# Minibinder design review: Aquimarina mytili toxin

The target is a toxin from Aquimarina mytili.

Target sequence: MVGSYKLTDNAREDIDDLFEDGKYKFGHIQAIDYLIGLDELLETLAQSPTIGRYRNEIKQGLLSYPYQAHIVFYRIRDNQVVILRILYGGMDLPRRMK

Starting binder: MKSFKEIRKIRKELRKYARKINKANKKKEFSKKDKKFLEKTAKRVEKLEKISGNLLLVFIFYQLFEYVKSL

The predicted pose of the binder on its target:
Amino acid sequence: MVGSYKLTDNAREDIDDLFEDGKYKFGHIQAIDYLIGLDELLETLAQSPTIGRYRNEIKQGLLSYPYQAHIVFYRIRDNQVVILRILYGGMDLPRRMK
Amino acid sequence: MKSFKEIRKIRKELRKYARKINKANKKKEFSKKDKKFLEKTAKRVEKLEKISGNLLLVFIFYQLFEYVKSL
Repeated sequence: MVGSYKLTDNAREDIDDLFEDGKYKFGHIQAIDYLIGLDELLETLAQSPTIGRYRNEIKQGLLSYPYQAHIVFYRIRDNQVVILRILYGGMDLPRRMK
Repeated sequence: MKSFKEIRKIRKELRKYARKINKANKKKEFSKKDKKFLEKTAKRVEKLEKISGNLLLVFIFYQLFEYVKSL
């Protein structure tokens, strides 16, 4: 049993997208810095899963936590944090989360 | 097999090391040995991340390696 976080395929695609966008806008070094901080936050969520905001109005059991310009959407399953999406904070978040 | 607490400690140290490498990258302080070390480190991180089923640290080290290699 691992006390770490798990990424869904959708979350991995979101990370690819935000990394490419970050490289284009701010450069490679800054995009890597962003990912290092993201990994640190995701590990913090894995250790303290309930610090997020419950978003049951979107989907039962959904949690969210802000990370800089993005919002991390996750749930807790079998004592493991499962990262579902990592979306830009200006998006229509309820529609993006089915 | 190491405990999950020890695995988390190792991941934390690798994260700090990735930050150190990225800072050094701004100064163009990397040798050919450093580039090979980065590639080897990415492989070691891959082994560690297999247990968790996530590959974000692997991706981070890979991106560091590819960027430093291009310098």

All structures and binding effects described here are computed predictions, not measurements.

## Round 1

For R19A with I51L and S52F, the predicted verdict is strongly detrimental. Binder Arg19 lies against target Ile36 and pairs with Glu40, and alanine does neither. Leu51 and Phe52 make no lasting target contact. Losing the arginine is a plausible cause, but the edits are not separated.

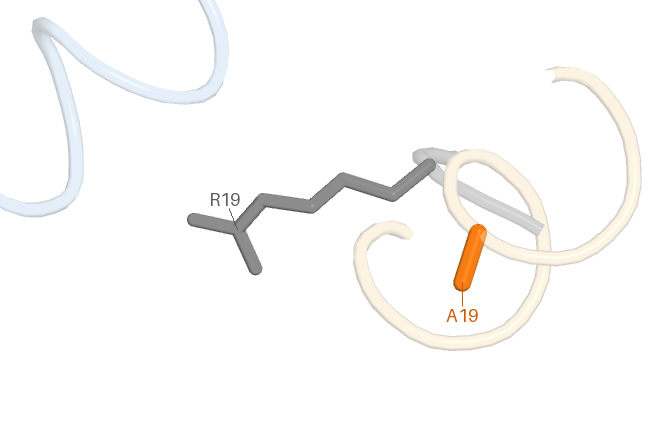
R19A, with the old binder overlaid on the new pose and no target residue near enough to draw; close-ups show old side chains gray, new ones orange and target residues blue. In every panel, a dashed line is a polar contact in that particular model; the discussion ignores those that don't recur across predictions.

## Round 2

K9Q with A18L seems to help predicted binding greatly. Binder position 9 stays off the target, while Leu18 trades alanine's contact with target Ile36 for Ile29, Ile32 and Asp33. Fuller coverage of this largely nonpolar patch probably explains the gain. Both edits enter the running best.

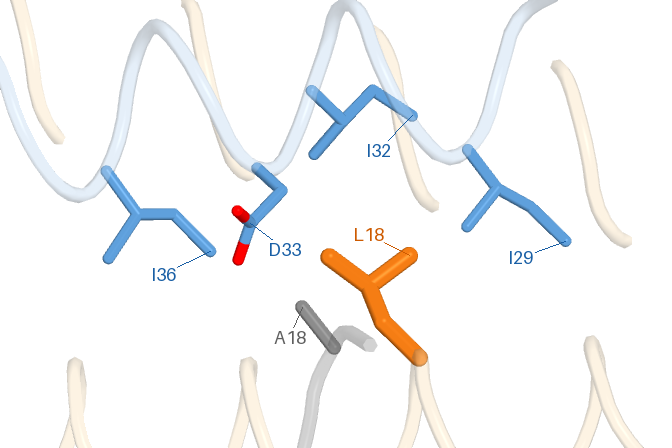
A18L beside target Ile29, Ile32, Asp33 and Ile36, with the old binder overlaid on the new pose.

## Round 3

The R15K, N54Q variant loses much of its predicted affinity. Lys15 still touches target Ile36 but lacks arginine's salt bridges to Asp33 and Glu40, suggesting that charge alone is insufficient. Gln54 exchanges hydrogen bonds to target Tyr5 and Asp39 for one to Glu43.

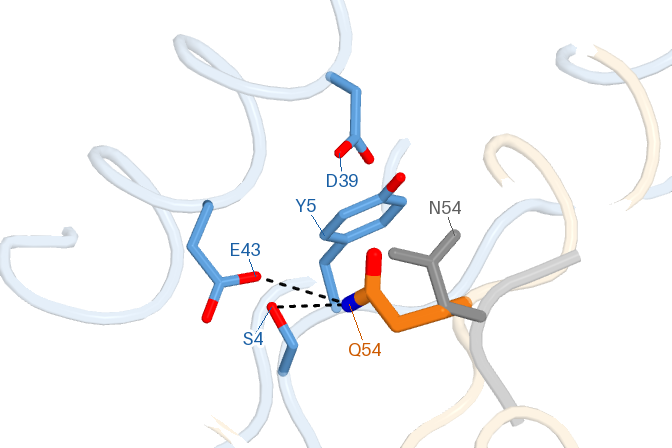
N54Q with target Ser4, Tyr5, Asp39 and Glu43.

## Round 4

With L55M, L56D and L64I, the binder is predicted to bind far less strongly than the running best. The variant cannot be placed reliably, so its contacts are unknown. Binder Leu56 normally nestles against target Ile15, Leu38 and Asp39, where aspartate would presumably bury a charge beside another acid.

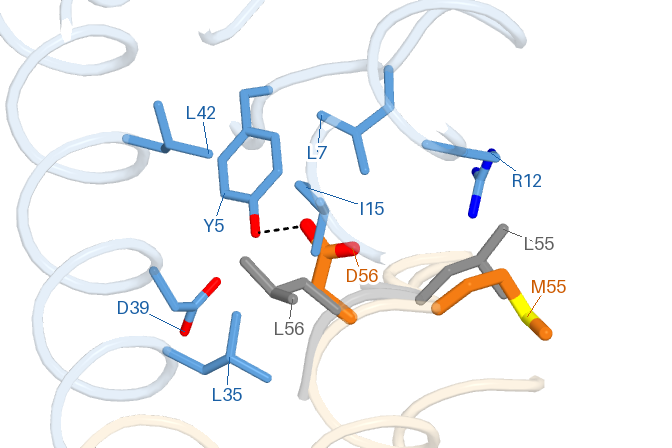
L56D and L55M near target Tyr5, Leu7, Arg12, Ile15, Leu35, Asp39 and Leu42.

## Round 5

R8H with L18M is expected to leave the binder far looser than the running best. His8 gives up arginine's salt bridge to target Glu43. Met18 keeps target Ile29 and Ile32 and swaps Asp33 for Ile36, so the lost charge pair looks the likelier cause.

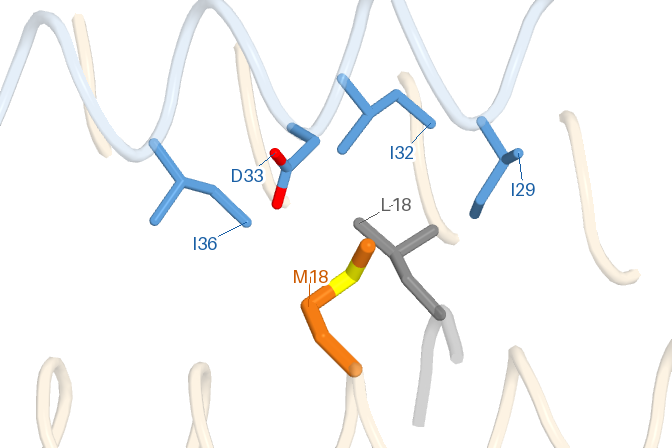
L18M with target Ile29, Ile32, Asp33 and Ile36.

## Round 6

The computed verdict on R8K, L18K and L56I is heavily detrimental. Lys8 loses target Glu43 despite keeping its charge. Lys18 pairs with target Asp33 but abandons Ile29 and Ile32, probably a poor trade. Ile56 retains leucine's partners and adds target Leu35.

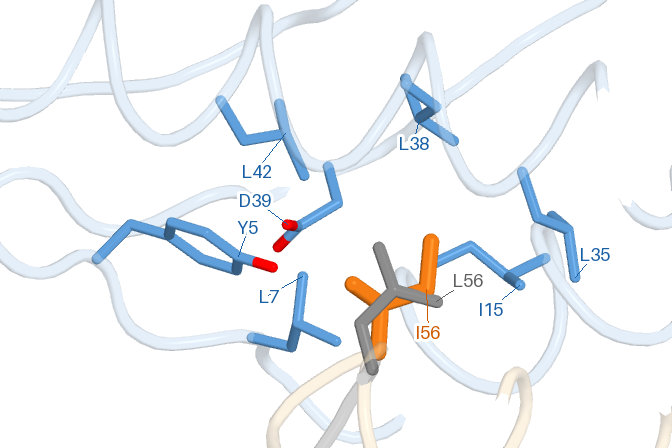
L56I among target Tyr5, Leu7, Ile15, Leu35, Leu38, Asp39 and Leu42.

## Round 7

Together, R8N, R15Y and L64I seem to hurt modelled binding badly. Asn8 loses target Glu43, and Tyr15 replaces salt bridges to target Asp33 and Glu40 with packing and a hydrogen bond to Asp39. Ile64 still meets target Ile32, which points to the missing arginines.

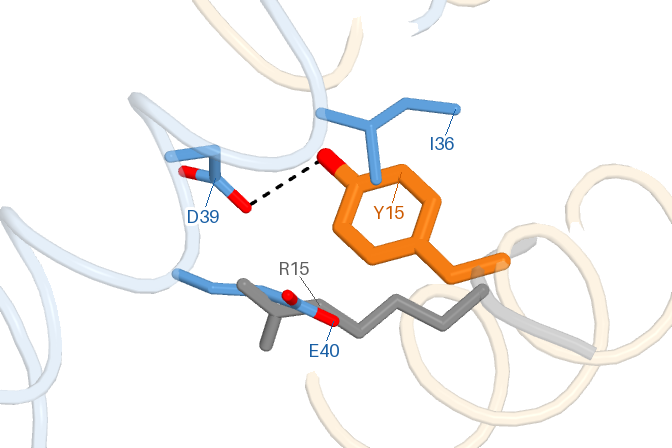
R15Y with target Ile36, Asp39 and Glu40, the old binder overlaid on the new pose.

## Round 8

The R15Y, L57Y variant drops sharply in predicted affinity. Tyr15 touches target Ile36 and hydrogen-bonds to Glu40, but a neutral ring cannot reproduce arginine's salt bridges. Binder position 57 only grazes target Asp39 either way, while binder Phe4 loses its contacts.

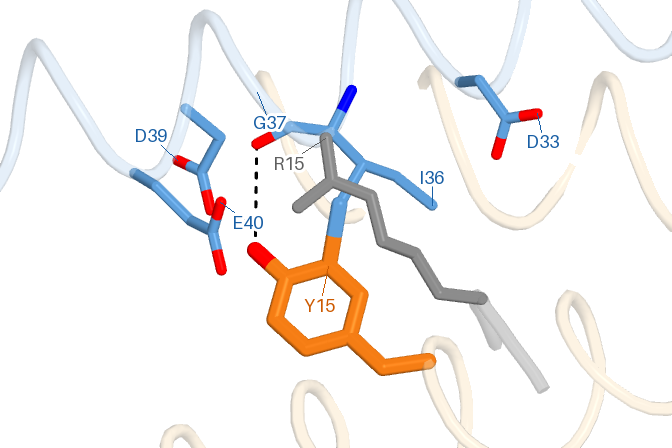
R15Y with target Asp33, Ile36, Gly37, Asp39 and Glu40.

## Round 9

Carrying R8E, L18F and F59Y, the binder is computed to bind far more weakly than the running best. Phe18 adds target Ile36, and Tyr59 trades target Ile15 for a hydrogen bond to Asp16. Glu8 loses the pairing with target Glu43 and may be repelled by it.

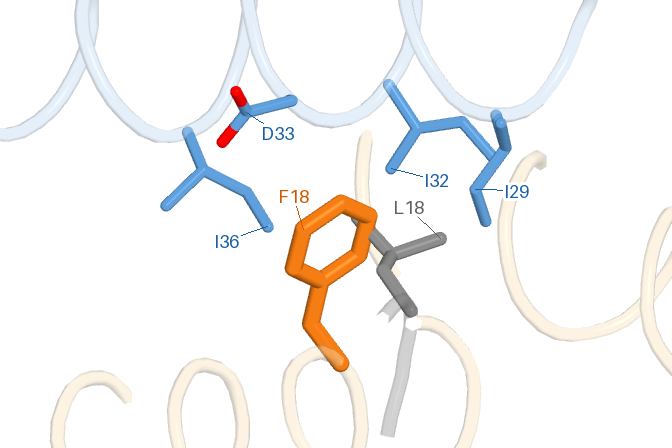
L18F with target Ile29, Ile32, Asp33 and Ile36.

## Round 10

L14P with L56F is predicted to make a much looser binder. Pro14 meets target Ile36, and Phe56 extends to target Leu7, Leu35 and Leu42, yet binder Phe4, Arg8 and Arg11 all lose packing. Proline may distort the first helix, or the larger ring may displace the binder.

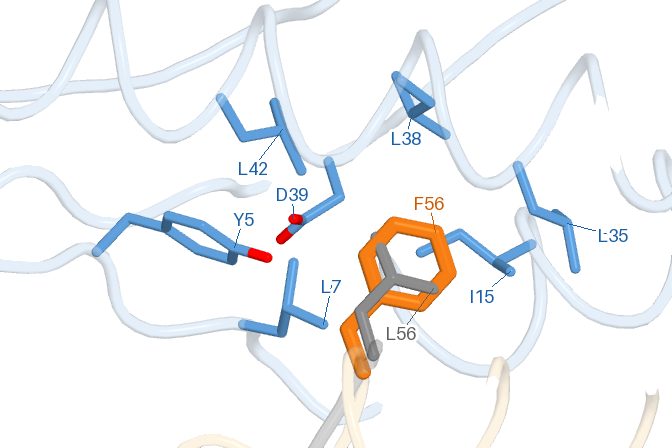
L56F among target Tyr5, Leu7, Ile15, Leu35, Leu38, Asp39 and Leu42.

## Round 11

For F4K with L18A, the predicted effect is severely detrimental. Binder Phe4 rests on target Gly3, Ser4 and Glu43, whereas lysine merely brushes Val2. Ala18 withdraws from target Ile29, Ile32 and Asp33. This fits a role for Leu18, without isolating it.

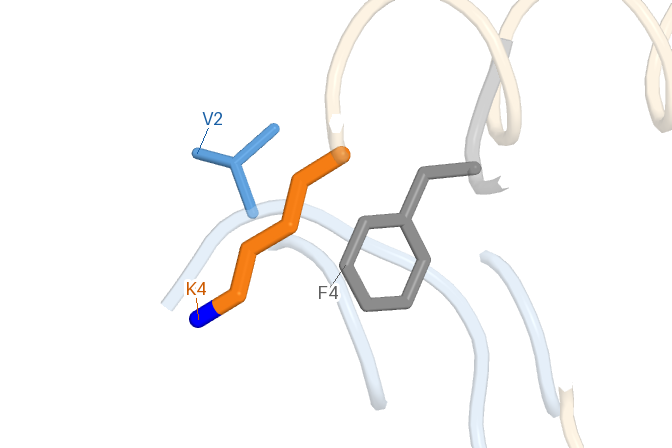
F4K near target Val2, with the old binder overlaid on the new pose.

## Round 12

F4M, N54Y and I60E appear to do great harm to predicted binding. Met4 keeps only target Glu43, and Tyr54 leaves its hydrogen-bond partners for target Leu7 and Arg12. Glu60 puts a charge against target Leu35 and Ile36, close to Asp39, which probably repels it.

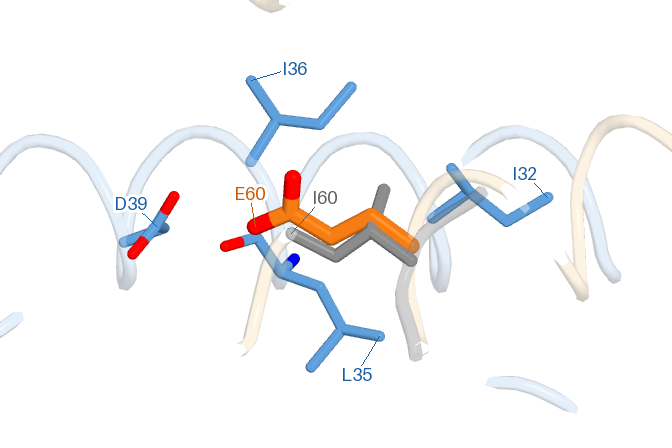
I60E with target Ile32, Leu35, Ile36 and Asp39.

## Round 13

The R11A, L14F, N54Y variant loses a great deal of computed affinity. No dependable pose emerges, so explanations are tentative. The edits remove binder Arg11, which pairs with target Asp39 and Glu43, and binder Asn54, which hydrogen-bonds to target Tyr5 and Asp39.

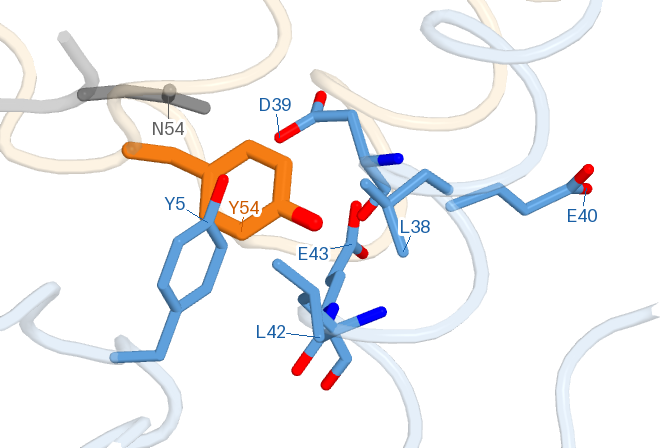
N54Y with target Tyr5, Leu38, Asp39, Glu40, Leu42 and Glu43, the variant overlaid on the earlier design's pose.

## Round 14

With L14I, N22D and N25G, the binder is predicted to bind more strongly than the running best. Ile14 settles against target Ile36, which leucine only skims. Asp22 keeps target Ile29, Gly25 makes no lasting contact, and binder Leu64 leaves target Ile32. The Ile14 packing may explain the gain, though it is not tested alone. All three edits carry forward.

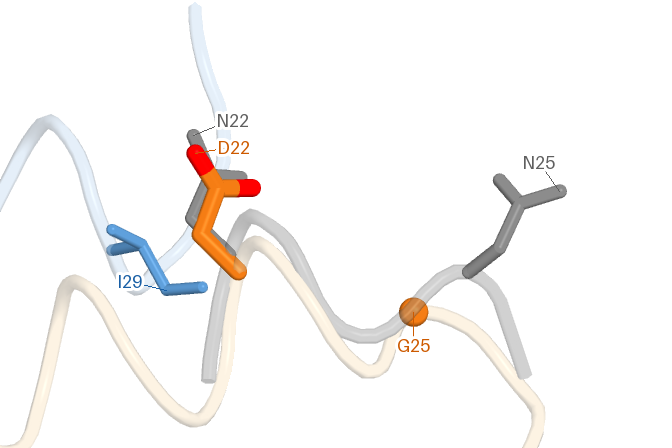
N22D and N25G with target Ile29.

## Round 15

R15Y, I21V and F59Y give a binder expected to be far looser than the running best. Val21 keeps target Ile29, and Tyr59 adds a hydrogen bond to target Asp16. Tyr15 retains only target Ile36, making the lost bonds to Asp33 and Glu40 the likeliest cause.

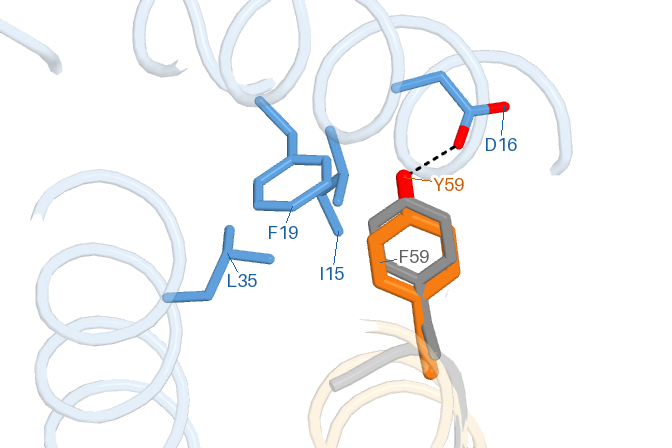
F59Y with target Ile15, Asp16, Phe19 and Leu35.

## Round 16

The predicted verdict on I21L with F59V is roughly neutral, and the running best stands. Leu21 eases away from target Ile29, while Val59 exchanges target Ile15, Phe19 and Leu35 for Arg12. The contacts do not explain why this costs so little.

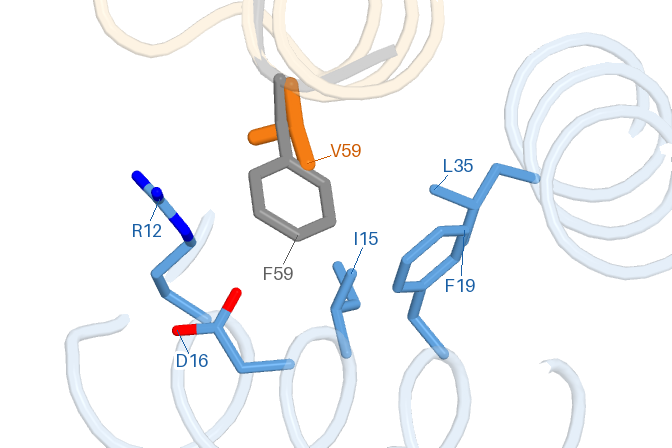
F59V with target Arg12, Ile15, Asp16, Phe19 and Leu35.

## Round 17

R8Q, R15Q and L57F seem to hurt predicted binding severely. Gln8 loses target Glu43, and Gln15 keeps target Ile36 without the bonds to Asp33 and Glu40. Phe57, like leucine, hardly reaches target Asp39. Lost charge pairing is again the probable cause.

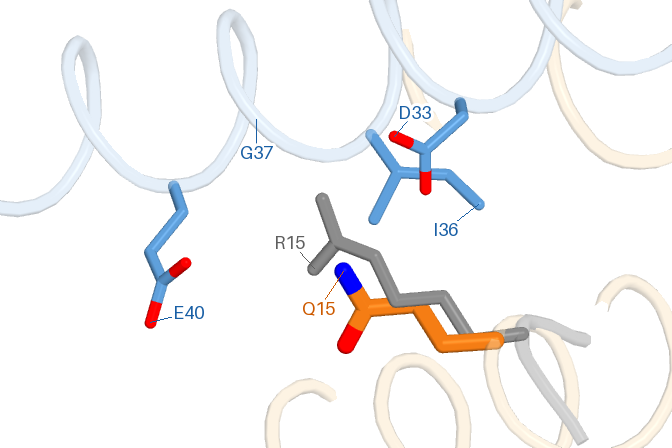
R15Q with target Asp33, Ile36, Gly37 and Glu40.

## The best design

The overall best comes from round 14 and carries K9Q, L14I, A18L, N22D and N25G. It is predicted to bind far better than the starting binder, with a confidently modelled interface.

Final binder: MKSFKEIRQIRKEIRKYLRKIDKAGKKKEFSKKDKKFLEKTAKRVEKLEKISGNLLLVFIFYQLFEYVKSL

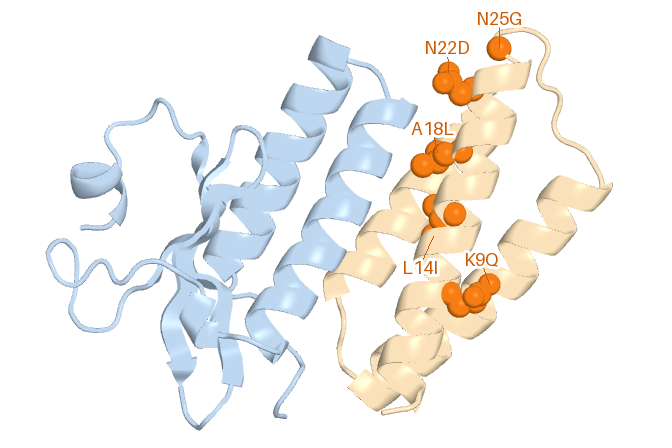
The final complex, with the target pale blue, the binder pale orange and side chains that differ from the start as orange spheres.

## What this target wants

The predictions favor arginines along the binder's first helix, facing the target's acidic residues. Binder Arg8 pairs with target Glu43, binder Arg11 with target Asp39, Glu40 and Glu43, and binder Arg15 with target Asp33 and Glu40. Every variant replacing one fares far worse, even with lysine at 8 or 15, perhaps because arginine reaches farther and offers more hydrogen bonds. Since edits always come in groups, these individual roles remain inferences.

They also favor medium-sized aliphatic side chains on the neighboring nonpolar surface: binder Leu18 on target Ile29 and Ile32, binder Ile14 and Ile60 on target Ile36, and binder Leu56 on target Ile15 and Leu38. In the binder's loop, the short amide of Asn54 suits target Tyr5 and Asp39. Binder Phe4 is worth retaining against the target's N-terminal loop, while binder positions 21 and 59 appear more tolerant.

The predictions argue against acids at binder positions 8, 56 and 60, a small or charged residue at 18, and proline within the first helix. Added aromatic bulk never compensates for a lost arginine in these variants, so the favored approach is to preserve the salt bridges and refine the nonpolar packing beside them.